# Editing a nanobody against a Bacillota IS3/IS911 family transposase

Target sequence: MRIKGVRKNLTLEDRVEVVKHYLEISRDYSETAIKFEVSYQQVYQWVQKYNKFGVDGLIDRRGKRKAEDELTEVEKLKLNIKLLEAKNRRIELENAFLKKLNELEGV

Starting nanobody (numbered sequentially along the chain): QVQLQESGGGLVQAGGSLRLSCAASGSVSRINSMGWYRQAPGKQRELVAAINSNGRTIYANSVKGRFTISRDNAANTVYLQMNSLKPEDTAVYYCNVLQTVGRGTYEDYWGQGTQVTVSS

A model of the two together, with the target as the first chain:
């Protein structure tokens, strides 16, 4: 049977990439959901949980994904750094645009 | 070093359309944004539109609704679709690339410019 819009099972790394794209590139839940073939609600919830708990909010501790709960503190720290760097790159990009706008409006 | 090749300028009647292209080559990693400036005779160069690597766009108020900037990240190419052209749009259009060269440090690169002339 062919299923249109089949949603893939996502690992922690996949969920991190979804949140990274939202934070760095899109800031649009719908665009991010379409790009990663997940629901709007999933992107929204992952972003909210990340904002509240960091990478710990993205870890799935249920059943078949219990291995994610066993990540070392170093592994968790590396993923948190990855997402913080993505946020910082976005801020720097937006600052460059503000500087360009000011240059145009400066006389 | 970034080299820029512009194309697509020319002469067009008022109300017409043109599409500008600019391809970046050389050291194209870390491009922050690509965009278009223009300079009319007797005026200072002004920003027309820019698009960053995340797809966010900015436009001068004089071109909003008429011009659309877009980017092909794989080809390091920026486009400017110019619709509903007016004689006031007559200028040399310059491609611009802003490249990140260090934390919080950026360098601008410029094309040689392409003439756009809009006749009545």
């Amino acid at each position: 049977m062919r299923i249109k819009g089949v949603r893939k099972n996502l690992t922690l790394e996949d969920r991190v990439e979804v949140v990274k794209h939202y934070l760095e590139i899109s800031r649009d839940y719908s665009e991010t959901a379409i790009k990663f073939e997940v629901s709007y609600q999933q992107v929204y919830q992952w972003v909210q949980k990340y904002n509240k708990f960091g990478v710990d909010g993205l870890i799935d501790r249920r059943g078949k994904r219990k291995a994610e709960d066993e990540l070392t503190e170093v592994e968790k720290l590396k993923l948190n750094i990855k997402l913080l760097e993505a946020k910082n790159r976005r801020i720097e990009l937006e600052n460059a645009f503000l500087k360009k706008l000011n240059e145009l409006e400066g006389v | 070093q970034v080299q820029l090749q512009e194309s697509g300028g020319g002469l067009v009647q008022a109300g017409g359309s043109l599409r500008l292209s600019c391809a970046a080559s050389g050291s194209v990693s870390r491009i922050n944004s690509m965009g278009w400036y223009r300079q009319a005779p007797g005026k200072q160069r002004e920003l027309v539109a820019a698009i960053n690597s995340n797809g966010r766009t900015i436009y001068a108020n004089s071109v909003k609704g008429r011009f659309t900037i877009s980017r092909d990240n794989a080809a390091n190419t920026v486009y400017l679709q110019m619709n509903s052209l007016k004689p006031e749009d007559t200028a040399v259009y310059y491609c611009n690339v802003l490249q990140t060269v260090g934390r919080g440090t950026y360098e601008d690169y410029w094309g040689q410019g392409t003439q756009v002339t809009v006749s009545s």

All structures and binding effects here were computed rather than measured, with each outcome reflecting how a structure prediction model judged the interface.

## Candidate 1: N52R

N52R, in the nanobody's CDR2 loop, gave a poorer predicted binder than its parent, the starting design. Neither could be placed reliably on the target, so no contact explained why the long, positive arginine fared worse than asparagine.

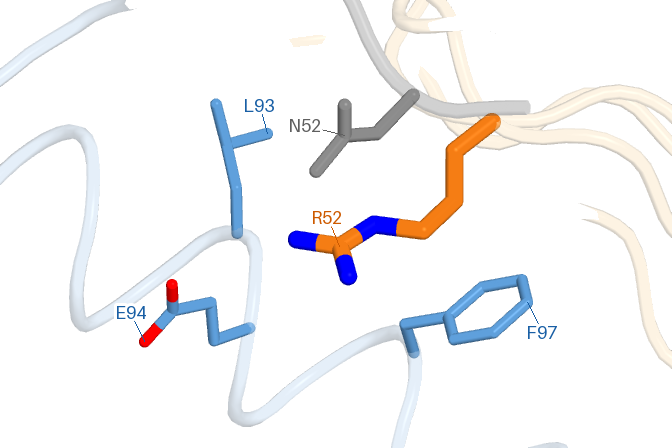
N52R is shown with target L93, E94 and F97, with the old side chain in gray, the new one in orange and target residues in blue. Throughout, dashed lines are the polar contacts of just the one model drawn; the text counts only contacts that most of the models share.

## Candidate 2: N52F

N52F, at the same position, left predicted binding about level with the parent. The new ring lay against target L93 and F97, a chemically reasonable match of nonpolar surfaces. It brought no clear advantage, however, and the starting design remained the parent.

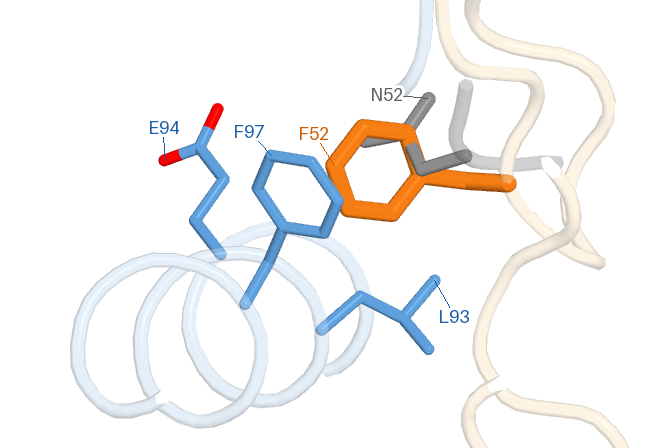
N52F appears with target L93, E94 and F97.

## Candidate 3: N32D and Y106D

Pairing N32D in CDR1 with Y106D in CDR3 put the candidate behind in the prediction. Its position on the target remained uncertain, and the effects of the two added negative charges could not be separated. Neither edit was kept.

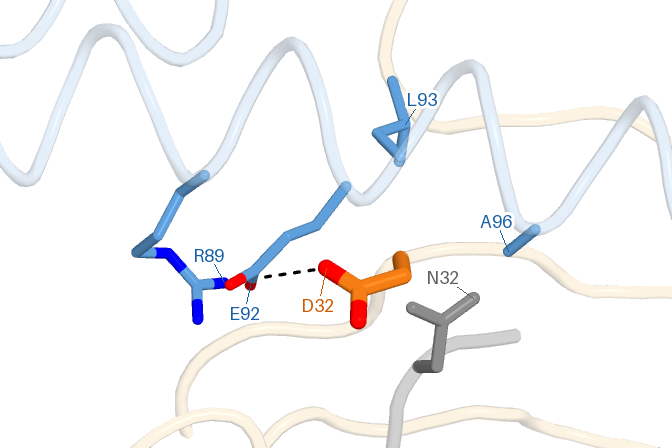
N32D is drawn with target R89, E92, L93 and A96.

## Candidate 4: L98F

With L98F in CDR3, the nanobody was predicted to bind more weakly. Phenylalanine preserved leucine's hydrophobic character while adding bulk, but without a dependable model of the complex the cause stayed unknown. Binder L98 was retained.

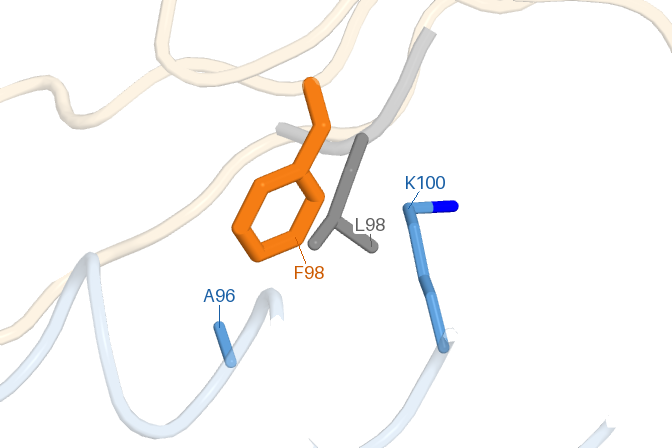
L98F is shown alongside target A96 and K100.

## Candidate 5: N32W

N32W in CDR1 made a poorer predicted binder and was dropped. Exchanging a small amide for a large aromatic group still left the nanobody without a settled placement, so there were no contacts to interpret.

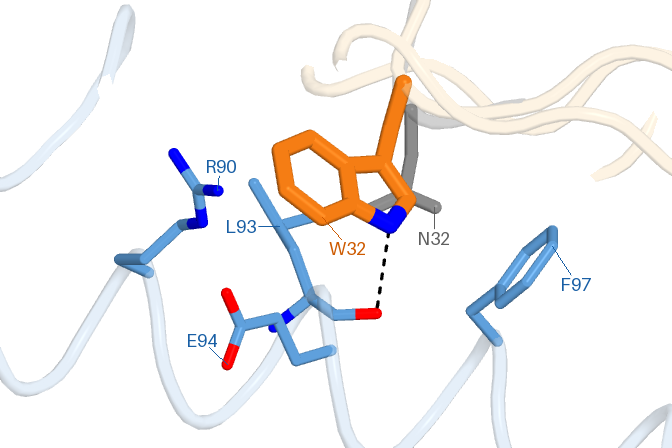
N32W appears with target R90, L93, E94 and F97, with the old binder laid onto the new pose.

## Candidate 6: Y106E

Y106E in CDR3 was predicted to bind far more tightly, and this candidate became the parent. The nanobody now took a well-defined position, in which its E106 formed a salt bridge with target K99.

Pairing opposite charges may have helped, as may removing the bulky tyrosine. Candidate 3 had also placed an acid here, but a shorter one and alongside a second edit, so it was not an equivalent test.

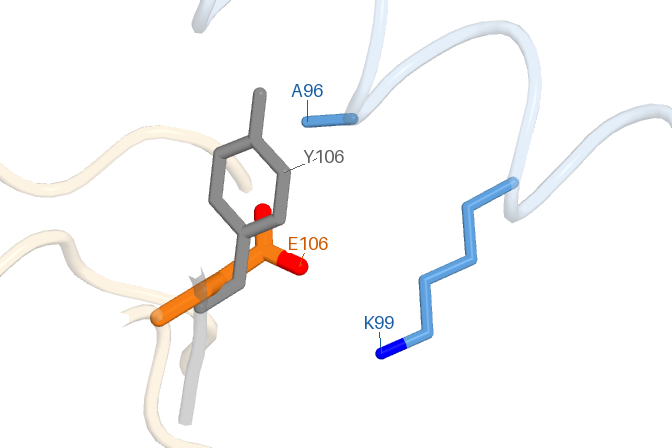
Y106E is shown with target A96 and K99, with the old binder superimposed on the new pose.

## Candidate 7: S33D and N54W

S33D in CDR1 and N54W in CDR2 together came out far behind in the prediction. In the parent, binder S33 grazed target A96 and K100, while binder N54 rested on target L93. The candidate lost its reliable placement and was discarded. The added charge, the added bulk or both could have been responsible.

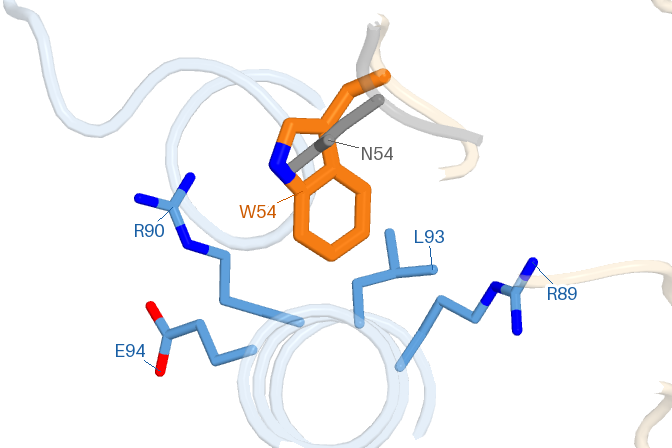
N54W is drawn with target R89, R90, L93 and E94, with the variant laid onto the parent's pose.

## Candidate 8: I31W and I58L

Combining I31W in CDR1 with I58L in CDR2 produced a much poorer predicted binder, and the parent stood. Binder I31 had made a backbone hydrogen bond to target R89, and binder I58 had nestled against target F97, K100, L101 and L104.

No trustworthy pose remained after the edits. Tryptophan may have been too large, or leucine's different branching may have spoiled a close fit.

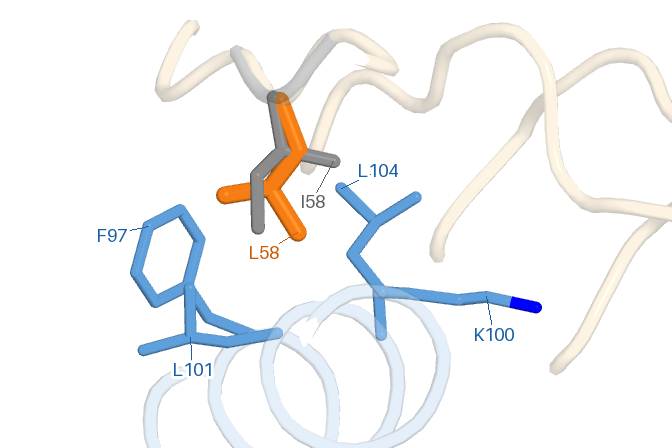
I58L appears with target F97, K100, L101 and L104, with the variant overlaid on the parent's pose.

## Candidate 9: S33D and R56I

The candidate carrying S33D in CDR1 and R56I in CDR2 was predicted to bind far more weakly and was set aside. Binder R56 had lain against target F97, and binder S33 had lightly met target A96 and K100, but the new complex was too uncertain to read.

Arginine can stack on aromatic rings in a way isoleucine cannot, which offered one explanation. S33D, shared with candidate 7, was another, although it had not been tested alone.

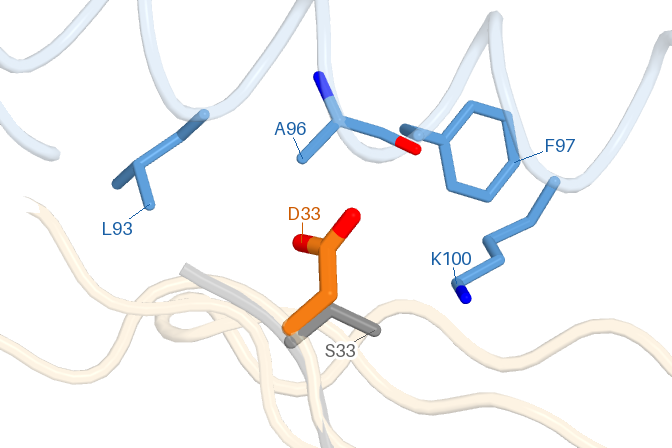
S33D is shown with target L93, A96, F97 and K100, with the variant placed on the parent's pose.

## Candidate 10: S29P and E106L

S29P in CDR1 plus E106L in CDR3 gave a better predicted binder, and both were carried forward. Binder position 106 traded its salt bridge with target K99 for nonpolar contact with target A96, so that bridge was dispensable. Position 29 had no consistent target contact before or after, though proline may have stiffened the loop.

The pose also shifted. Binder I31 lost its hydrogen bond to target R89 and settled against target I25 and L93. Binder R30 gave up a salt bridge with target E92 and left the like-charged target R89, only to approach another positive residue, target K35. Neither edit could be credited alone.

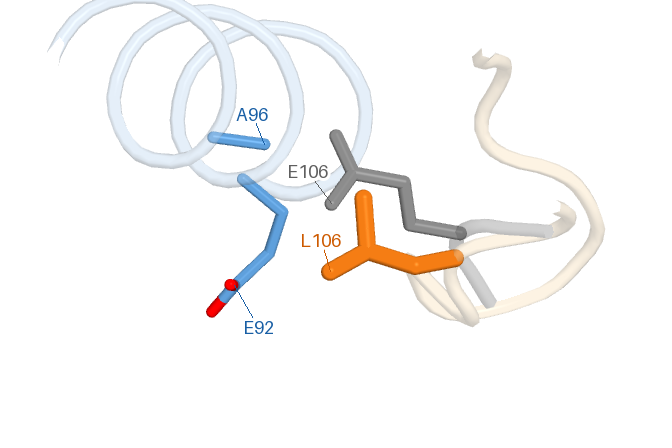
E106L is drawn with target E92 and A96, with the old binder laid onto the new pose.

## Candidate 11: N54W

On its own, N54W in CDR2 fell far behind the new parent in the prediction and was rejected. Binder N54 no longer had a stable target contact, yet tryptophan left the complex poorly defined. A lost contact could not explain this, though the large ring may have crowded the interface or distorted the loop.

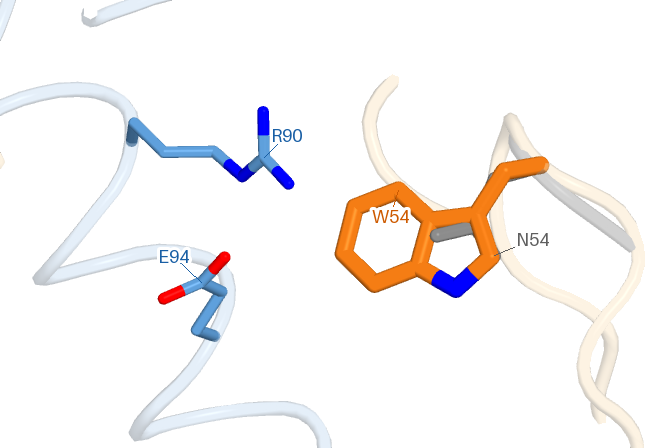
N54W appears with target R90 and E94, with the variant superimposed on the parent's pose.

## Candidate 12: I58V

I58V in CDR2 yielded a far poorer predicted binder, so isoleucine stayed. It had fitted against target F97, K100, L101 and L104, whereas valine, just one carbon smaller, gave no reliable placement. Consistent with candidate 8, this suggested that the patch needed a particular shape as well as hydrophobicity.

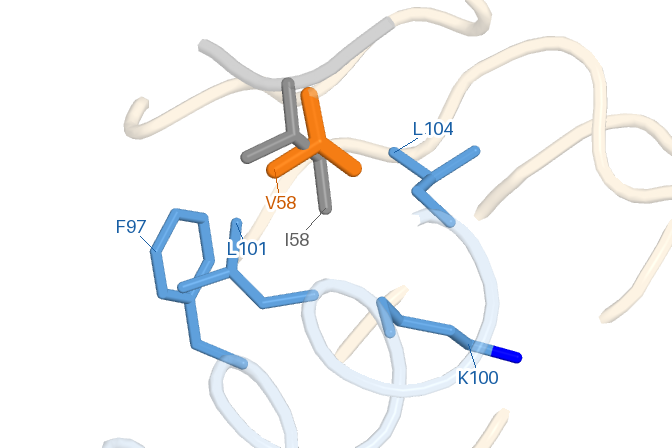
I58V is shown with target F97, K100, L101 and L104.

## Candidate 13: S33D

With S33D alone in CDR1, the nanobody was predicted to bind more tightly and became the parent. Serine had only skimmed target L93, F97 and K100, while aspartate packed against L93 and F97. Target L93 also gained contact with binder L106 and lost it with binder I31, and the framework's Y37 lost a hydrogen bond to target K100.

The aspartate formed no salt bridge, so closer packing seemed the likelier benefit. Candidates 7 and 9 had carried this same edit, but their partner edits or their earlier parent may have masked its value.

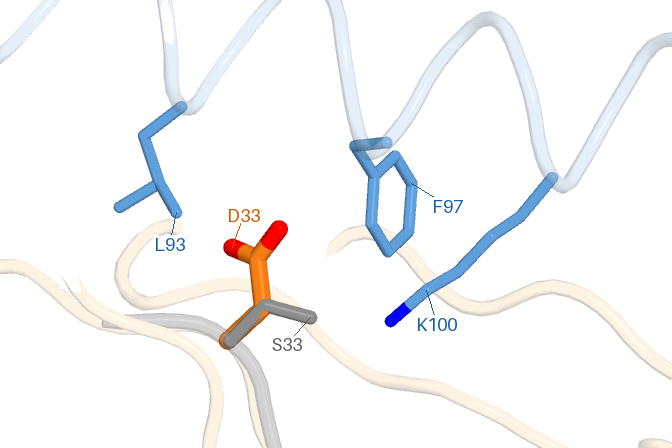
S33D is drawn with target L93, F97 and K100.

## Candidate 14: I31V and D33Y

I31V and D33Y, both in CDR1, came out far behind in the prediction and were not kept. Binder V31 held on to target I25 and added L93, while binder Y33 lay against target F97 and K100 instead of L93 and F97. Binder Y37 regained its hydrogen bond to target K100, and binder L106 lost target L93.

This largely reversed the previous rearrangement, perhaps because tyrosine was too bulky, although the valine could also have contributed.

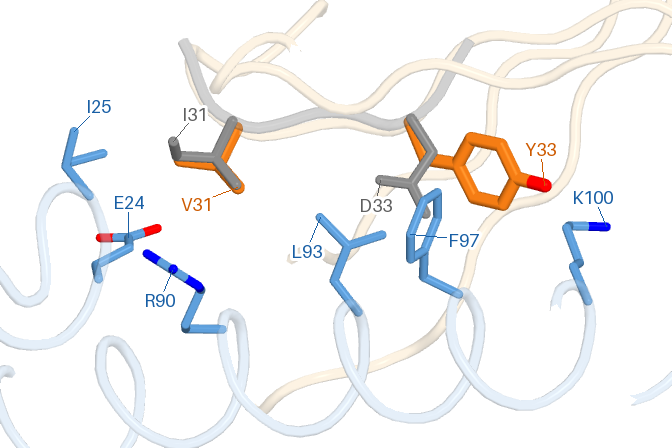
I31V and D33Y appear with target E24, I25, R90, L93, F97 and K100.

## Candidate 15: I31L and L106R

I31L in CDR1 with L106R in CDR3 was predicted to bind more weakly, leaving the parent unchanged. Binder residue 31 moved from target I25 to R90 and L93. Binder R106 still touched target A96 and gained a salt bridge with E92, but lost L93. The new contacts apparently did not repay the lost hydrophobic ones, though either edit could have carried the cost.

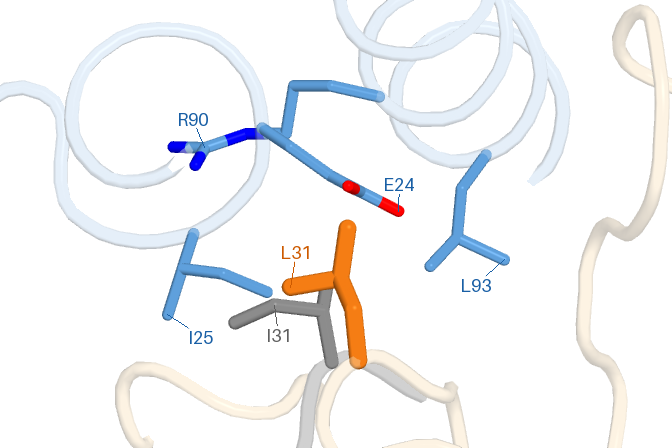
I31L is shown with target E24, I25, R90 and L93.

## Candidate 16: N32V

N32V in CDR1 made a poorer predicted binder and was dropped. Valine pressed against target L93, which asparagine had only brushed, but the pose moved. Binder I31 gained a backbone hydrogen bond to target R89, and binder D33 gained packing and a salt bridge with target K100.

Meanwhile, binder R30 moved away from target K35, and both R30 and I31 lost target I25. Losing that hydrophobic contact may have outweighed the gains.

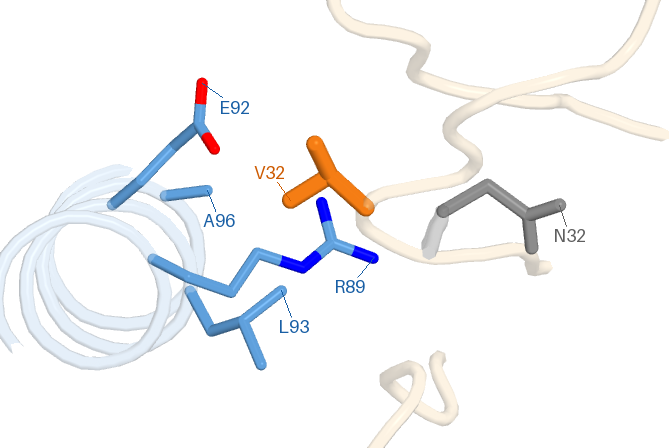
N32V is drawn with target R89, E92, L93 and A96, with the old binder overlaid on the new pose.

## The resulting design

Candidate 13 was the best overall. It carried S29P, S33D and Y106L relative to the start, had a confidently modelled interface and was predicted to bind far more tightly than the starting nanobody.

Final sequence: QVQLQESGGGLVQAGGSLRLSCAASGSVPRINDMGWYRQAPGKQRELVAAINSNGRTIYANSVKGRFTISRDNAANTVYLQMNSLKPEDTAVYYCNVLQTVGRGTLEDYWGQGTQVTVSS

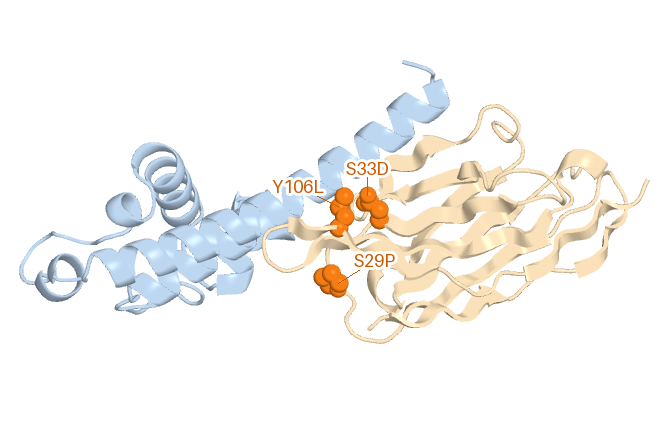
The whole final complex is shown with the target in pale blue, the binder in pale orange and the side chains that differ from the start as orange spheres.

## What this target wants from a binder

The predictions favored close packing along the target's helical face at L93, A96, F97, L101 and L104. Binder I58 and framework L47 covered the L104 end, binder N52 and R56 met target F97, and binder L98 and T100 met target L93. Polar contacts bordered this patch: binder T100 and G102 hydrogen-bonded with target R89, while binder R103 made a salt bridge with target E85 and a backbone hydrogen bond to N88.

Among the edited binder positions, the favored combination was isoleucine at 58, a compact aspartate at 33, and leucine at 106 alongside proline at 29, with R30 and I31 resting on target I25. The small, polar asparagines at 32, 52 and 54 were never bettered.

The predictions argued against trimming I58, adding aromatic bulk at 32, 54 or 98, and placing arginine at 52. They also disfavored designs that gained a salt bridge while giving up contact with target I25.